Researcher: The target is a probable adenylyl-sulfate kinase from Synechocystis sp.: MQQRGVTIWLTGLSGAGKTTITHALEKKLRDSGYRLEVLDGDVVRTNLTKGLGFSKEDRDTNIRRIGFVSHLLTRNGVIVLVSAISPYAAIRQEVKHTIGDFLEVFVNAPLAVCEERDVKGLYAKARSGEIKGFTGIDDPYEPPTNPDVECRTDLEELDESVGKIWQKLVDLKYIEG

The starting design is an 86-residue minibinder: DDDADLSPKERKRRRKLALLRALQRDARRSKKELRNQPEFARLFSDEALERYFANVDEMSLSEVMDLVFKYKDLLEAAEAAAADDQ

Predicted starting complex, target first:
């Protein structure tokens, strides 16, 4: 039996909750017997960003690389979880059109909330100038205007966020409810 | 369950291995699907496809990623060639 492939692309600021949602959704999908792969920022940075810097062009190239890998997995019936800040709207739309079977999940917490969470101290370093080009501080984040799912992680619990994504997958017939 | 008990470093290593195996599996599926797709048969002989995808199971993650992007470049070239024929 062939499952339907789909890329579930989580976009949002650092500290917005992407990794937490990704881990919970991954567990729920695996427990239900679905084949899936996870492309989070650490795996991506180690293997896909070789030779790239931090310019907008290099960031777009990185997103295109993630998108192509996701496309290959998706068209072969794999559910793909991508967790990446992916700050620029145009490149997210390009990747969505390439893949086709694609859910844009906006993991939305206001910048102030993400800074208060600041688990790794990255926002403090960006504010001090120790880190340059940090999304939300000195580089822009362009929010999705029409995401497939929005998760207000400042206003809802994890189970609610995961449930919304799950229900969207069911409604679109990627998984069984 | 087991992932919850792992250090962040060990969890990352497990995900890299899982991704490697998934890309290796998908490369064989992709080769088979390309061989069966008429729009690509004009651009790739069966011998070229066999050679291009040879030894995938022995590749590291870095090597599989290089293969994936070389394949992407070949697909883009094939699309450009098809557009010029119109």
């Amino acid at each position: 039996m062939q499952q339907r492939g789909v890329t579930i692309w989580l976009t949002g600021l650092s500290g917005a909750g992407k990794t937490t949602i990704t881990h919970a959704l991954e567990k729920k999908l695996r427990d239900s017997g679905y084949r899936l792969e996870v492309l989070d920022g650490d795996v991506v940075r180690t293997n896909l960003t070789k030779g790239l810097g931090f310019s907008k062009e290099d960031r777009d190239t990185n997103i295109r690389r993630i998108g192509f890998v996701s496309h290959l997995l998706t068209r072969n019936g794999v559910i793909v979880l991508v967790s990446a800040i992916s700050p620029y709207a145009a490149i997210r739309q390009e990747v969505k059109h390439t893949i086709g079977d694609f859910l844009e999940v906006f993991v939305n917490a206001p910048l102030a909330v993400c800074e208060e969470r600041d688990v790794k101290g990255l926002y403090a370093k960006a504010r001090s100038g120790e880190i340059k080009g940090f999304t939300g501080i000195d580089d822009p984040y362009e929010p999705p205007t029409n995401p497939d799912v929005e998760c207000r992680t400042d206003l809802e619990e994890l189970d609610e966020s995961v449930g919304k994504i799950w229900q969207k997958l069911v409604d679109l017939k990627y998984i069984e409810g | 369950d087991d992932d919850a008990d792992l250090s962040p470093k060990e969890r990352k290593r497990r995900r890299k291995l899982a991704l490697l195996r998934a890309l290796q599996r998908d490369a064989r599926r992709s080769k088979k699907e390309l061989r069966n797709q008429p729009e690509f048969a004009r651009l790739f002989s069966d011998e070229a496809l066999e050679r291009y995808f040879a030894n995938v199971d022995e590749m590291s993650l870095s090597e599989v990623m290089d293969l994936v992007f070389k394949y992407k470049d070949l697909l883009e070239a094939a699309e450009a060639a098809a557009a010029d024929d119109q």

Where does it sit?

Modeller: Binder helix 1 lies against the target strand carrying Val38 and Leu39. Helix 4 covers a largely hydrophobic patch, including target Leu48, Phe68, Val69 and Leu72. All structures and binding effects here are predicted rather than measured.

Researcher: Binder Arg25, in helix 1, has no steady target contact. Does R25Q reduce affinity?

Modeller: No, predicted affinity increases, making this the running best. Gln25 makes no steady contact either. Binder Leu19 gains target Glu37, but the contacts offer no clear explanation.

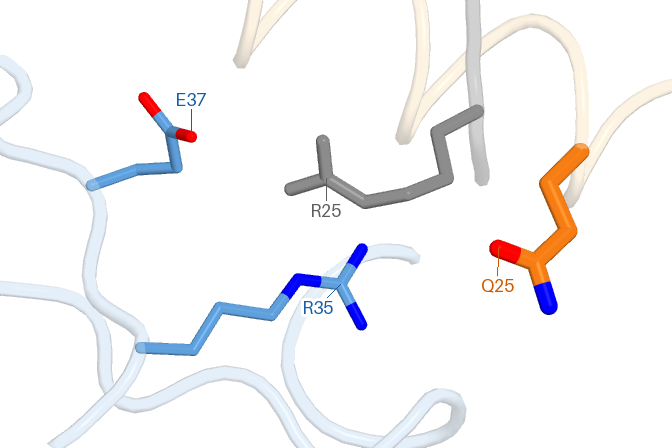
R25Q with target Arg35 and Glu37, the old side chain in gray, the new in orange and target residues in blue. Only one of the repeated predictions is pictured each time, with dashes for its possible hydrogen bonds; the discussion ignores those that don't recur across predictions.

Researcher: Binder Leu19, in helix 1, rests against target Glu37, Leu39 and Leu73. Does L19N disrupt association?

Modeller: Yes, predicted association is severely disrupted, and no reliable pose emerges. A polar amide probably cannot replace leucine against those hydrophobic side chains.

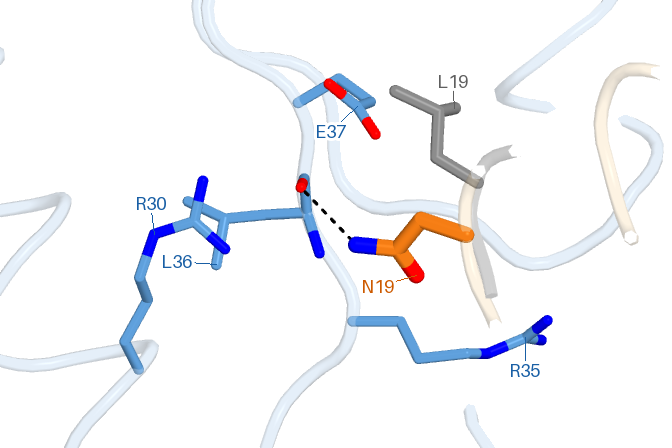
L19N, with the old binder overlaid on the new pose, and target Arg30, Arg35, Leu36 and Glu37.

Researcher: Binder Lys72, in helix 4, touches target Phe68. Would K72Q strengthen the grip?

Modeller: No, the modelled grip weakens. Gln72 keeps that contact, while binder Lys12 loses its salt bridge to target Asp42, so the cost may be indirect.

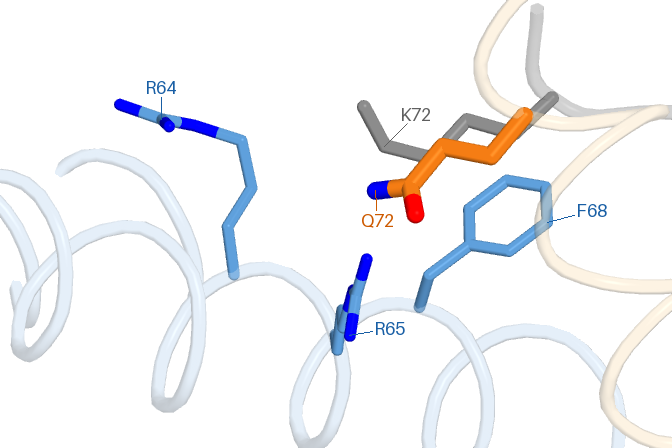
K72Q with target Arg64, Arg65 and Phe68.

Researcher: In helix 4, binder Met65 touches target Asn47, Leu48 and Val69; binder Val68 touches target Phe68 and Leu72. Binder Arg35 has no steady partner. Would R35K, M65F, V68I and K72Q together help or hurt?

Modeller: They are predicted to hurt. Binder Phe65 adds target Val43, and Gln72 hydrogen-bonds to the backbone of target Arg64, but binder Leu61 leaves target Asn47. No single substitution can be blamed.

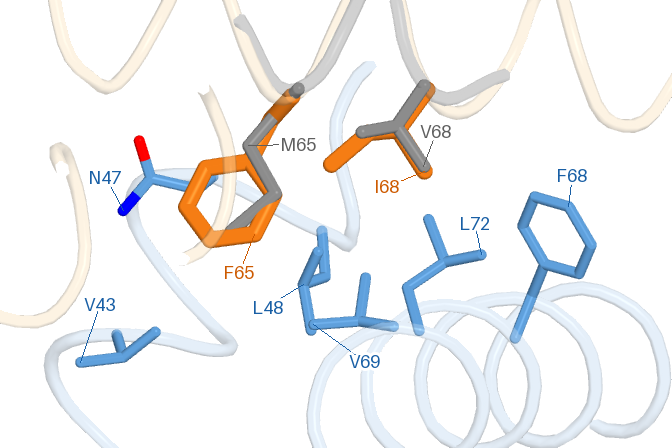
M65F and V68I with target Val43, Asn47, Leu48 and Phe68.

Researcher: Binder Asp3, in a loop, grazes target Arg30. Is D3Y, with M65F, V68I and K72Q, expected to increase affinity?

Modeller: No, little change is expected. Tyr3 lies against target Arg30, perhaps offsetting a cost of the others, though this candidate also omits R35K.

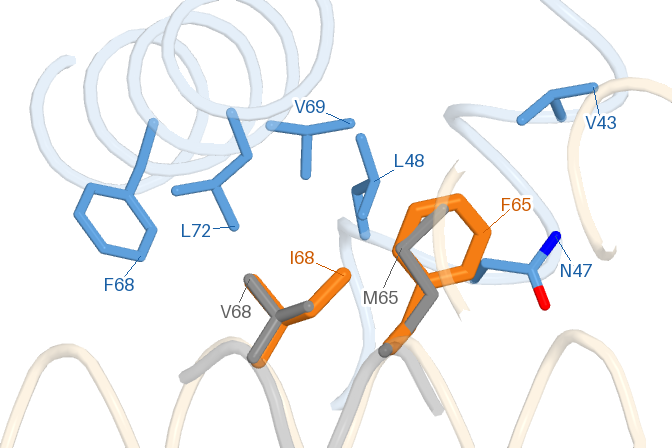
M65F and V68I with target Val43, Phe68, Val69 and Leu72.

Researcher: Binder Arg29, in helix 1, touches target Arg75 and hydrogen-bonds to its backbone, despite their like charges. Does R29E reduce affinity?

Modeller: Yes, predicted affinity falls sharply, with no dependable placement. Glutamate cannot donate that hydrogen bond, which may matter more than pairing opposite charges.

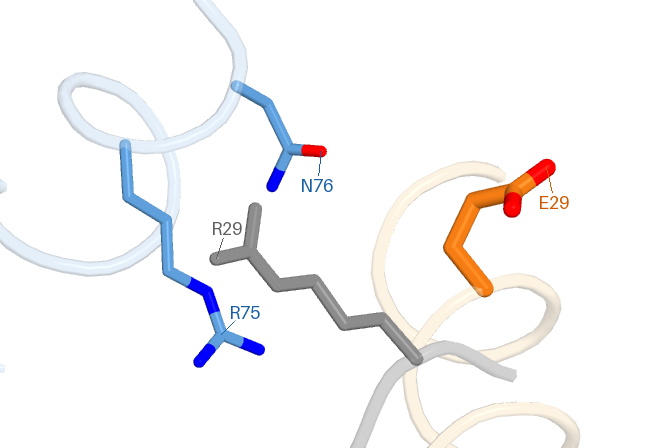
R29E with target Arg75 and Asn76.

Researcher: Binder Asn36 and Gln37, where helix 1 ends, lack steady contacts. Do N36L and Q37V, combined with D3Y and V68I, disrupt association?

Modeller: No, predicted association is greatly promoted, and all four enter the running best. The pose shifts. Binder Tyr3 touches and hydrogen-bonds to target Arg30, while binder Arg15 trades its salt bridge from target Glu26 to Glu37 and bonds to the backbone of target Val38. Better seating along the strand may explain the gain, but no substitution earns individual credit.

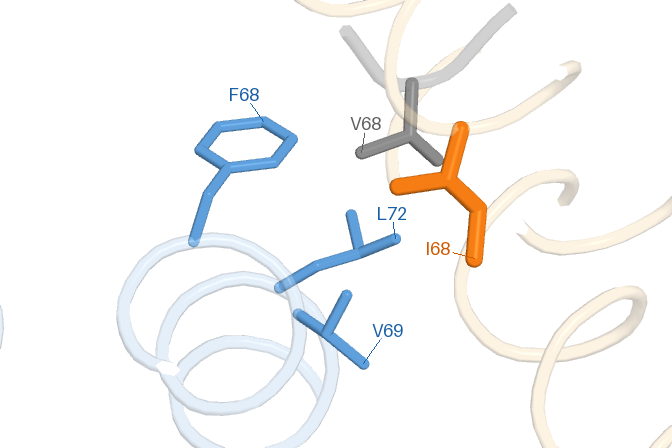
V68I with target Phe68, Val69 and Leu72.

Researcher: Binder Phe69, in helix 4, meets target Leu48, Arg65 and Val69. Would F69M strengthen the grip?

Modeller: Yes, modelled binding strengthens slightly, and F69M is kept. Met69 meets target Arg65 and Phe68. Its flexibility may allow the new salt bridge between binder Asp66 and target Arg65.

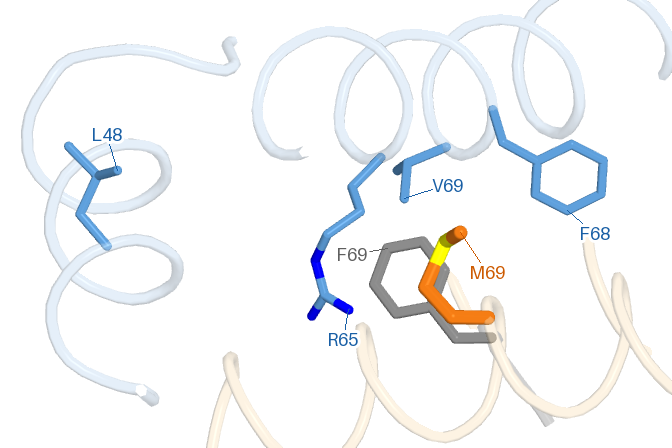
F69M with target Leu48, Arg65, Phe68 and Val69.

Researcher: Binder Gln25 now brushes target Asn76, binder Met65 touches target Val69, and binder Val37 has no steady partner. Would Q25R, V37Y, M65F and M69F help or hurt?

Modeller: They hurt badly in the prediction. Both phenylalanines reach the hydrophobic patch, but binder Arg15, Ala18 and Ala22 lose contacts. Undoing two earlier gains may contribute to unsettling helix 1.

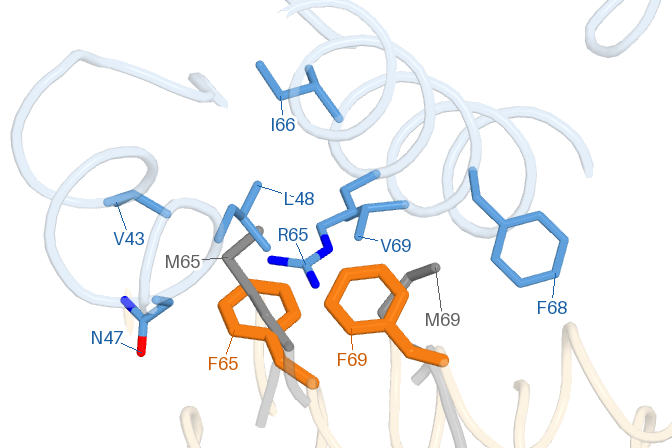
M65F and M69F with target Val43, Leu48, Arg65 and Val69.

Researcher: Binder Lys72 still touches target Phe68. Is K72Q expected to increase affinity in this running best?

Modeller: No, essentially no change is expected. Gln72 retains the contact, so its earlier penalty seems to depend on the surrounding design.

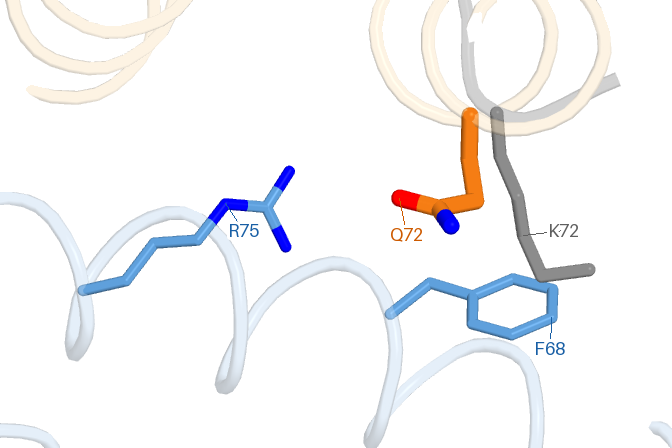
K72Q with target Phe68 and Arg75.

Researcher: Does K72R, replacing that same lysine, reduce affinity?

Modeller: No, computed affinity seems steady, and lysine stays. Binder Arg72 touches target Phe68 but approaches the like charge of target Arg65. All three side chains can probably lay their methylene groups against the ring.

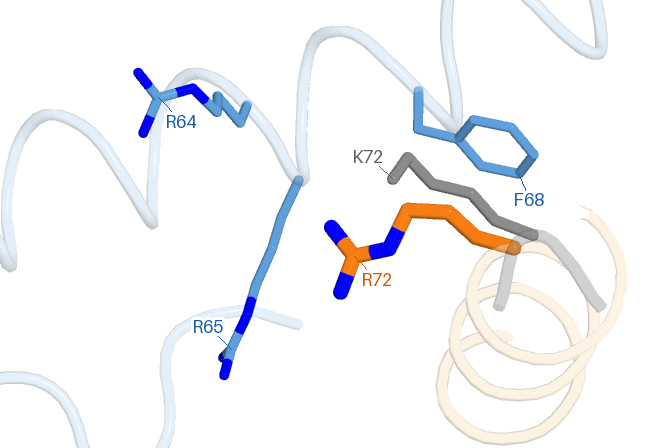
K72R with target Arg64, Arg65 and Phe68.

Researcher: Binder Met65 contacts only target Val69. Does M65F alone disrupt association?

Modeller: No, predicted association is slightly promoted, giving a new running best. Phe65 spans target Val43, Asn47, Leu48 and Val69. The ring probably fills this patch better, a small benefit that earlier combinations may have masked.

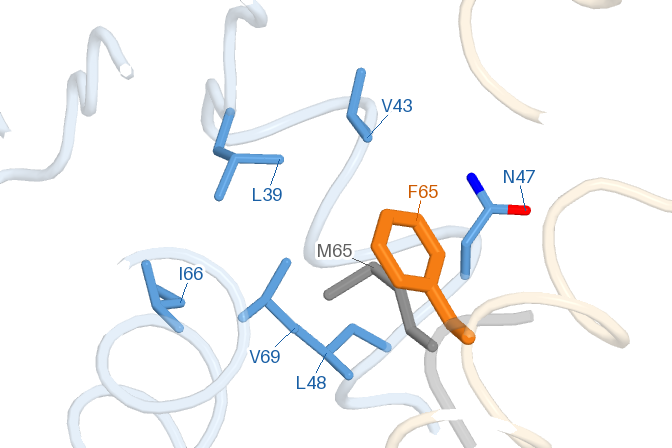
M65F with target Val43, Asn47, Leu48 and Val69.

Researcher: Binder Leu61, in helix 4, leans on target Asn47. Would L61H strengthen the grip?

Modeller: No, modelled binding stays roughly where it was, so leucine remains. His61 touches target Val43 instead, suggesting some tolerance here.

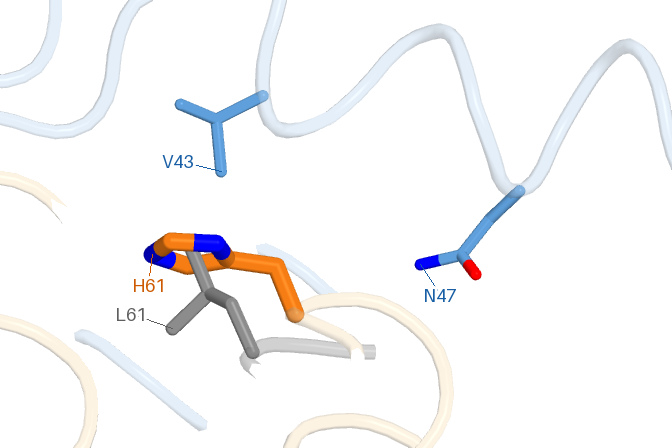
L61H with target Val43 and Asn47.

Researcher: Binder Ala22, in helix 1, sits against target Leu73, and its backbone hydrogen-bonds to target Asn76. Would A22N help or hurt?

Modeller: It is predicted to hurt greatly, leaving the pose uncertain. The larger, polar asparagine probably cannot fit where the helix approaches so closely.

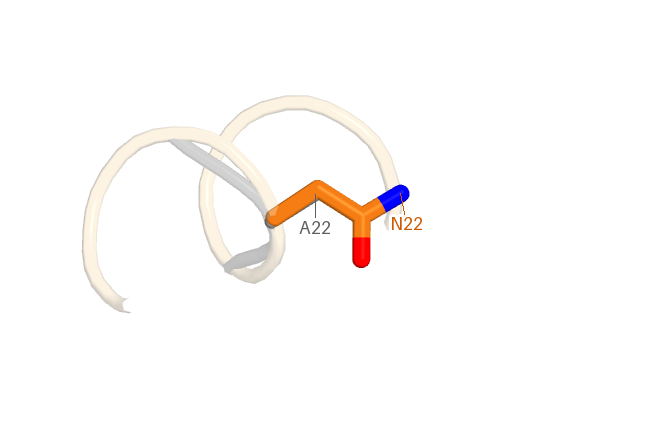
A22N, with the old binder overlaid on the new pose and no target residue near enough to draw.

Researcher: Binder Leu23, next along the helix, only skims target Leu72. Is L23Y expected to increase affinity?

Modeller: No, a decrease is expected. Tyr23 makes the same faint contact, while binder Phe65 and Met69 lose target Leu48. The extra bulk may disturb helix 4.

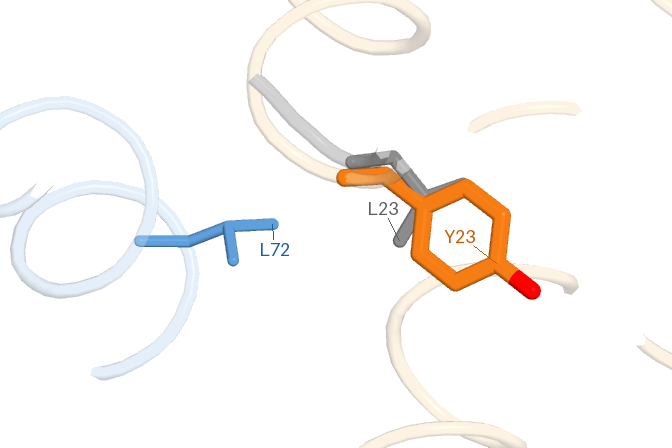
L23Y with target Leu72.

Researcher: Binder Met69 now touches target Leu48 and Arg65, and binder Lys72 touches target Phe68. Binder Arg35 and Met59 lack steady contacts. Do R35K, M59Y, M69F and K72Q reduce affinity?

Modeller: No, predicted affinity holds steady, and the running best stands. Binder Phe69 adds target Phe68 and Val69, while binder Tyr71 loses target Phe68, so gains and losses may cancel.

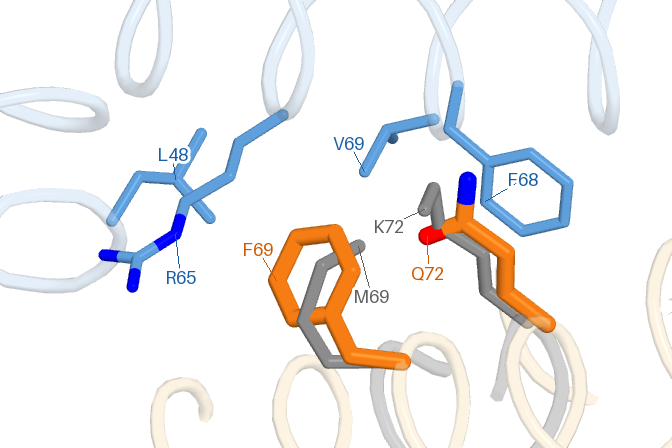
M69F and K72Q with target Leu48, Arg65, Phe68 and Val69.

Researcher: Binder Arg15, in helix 1, forms a salt bridge with target Glu37 and bonds to the backbone of target Val38. Does R15K disrupt association?

Modeller: No, predicted association is essentially unaffected, and arginine stays. Lys15 preserves both interactions and touches target Val43, so either positive hydrogen-bond donor seems adequate.

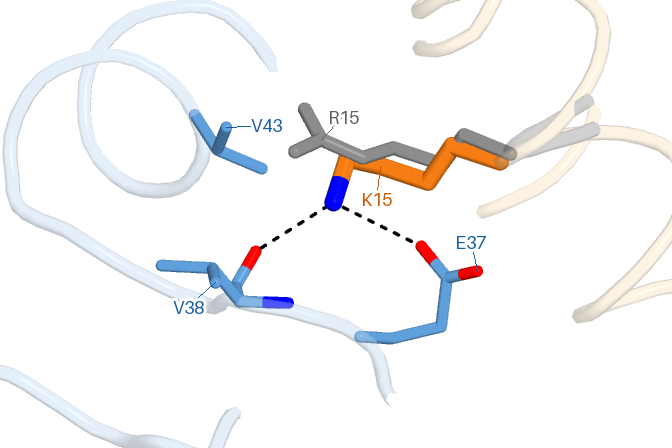
R15K with target Glu37, Val38 and Val43.

Researcher: Which candidate is best overall?

Modeller: The one carrying D3Y, R25Q, N36L, Q37V, M65F, V68I and F69M. It has a confidently modelled interface and is predicted to bind far better than the start: DDYADLSPKERKRRRKLALLRALQQDARRSKKELRLVPEFARLFSDEALERYFANVDEMSLSEVFDLIMKYKDLLEAAEAAAADDQ

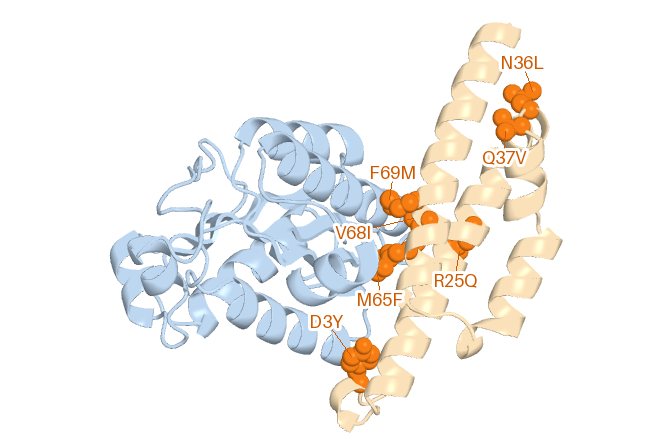
The final complex, with the target pale blue, the binder pale orange and side chains changed from the start as orange spheres.

Researcher: What does this target want from a binder?

Modeller: On binder helix 1, the predictions favor a positive donor at 15 for target Glu37 and Val38, hydrophobic Leu19 and small Ala22 against target Leu73, and Arg29 beside target Arg75 and Asn76. Binder Asp26 also engages that pair, though it is never varied. Glutamine is preferred to arginine at 25.

On helix 4, they favor hydrophobic coverage around target Leu48, Phe68 and Val69, with slight preferences for binder Phe65 and Met69, and some latitude at 61 and 72. Binder Tyr3, Leu36, Val37 and Ile68 are supported as a group.

They disfavor asparagine at binder 19 or 22, glutamate at 29 and bulky tyrosine at 23. Added contacts on helix 4 seem worth little if helix 1 loses its seating.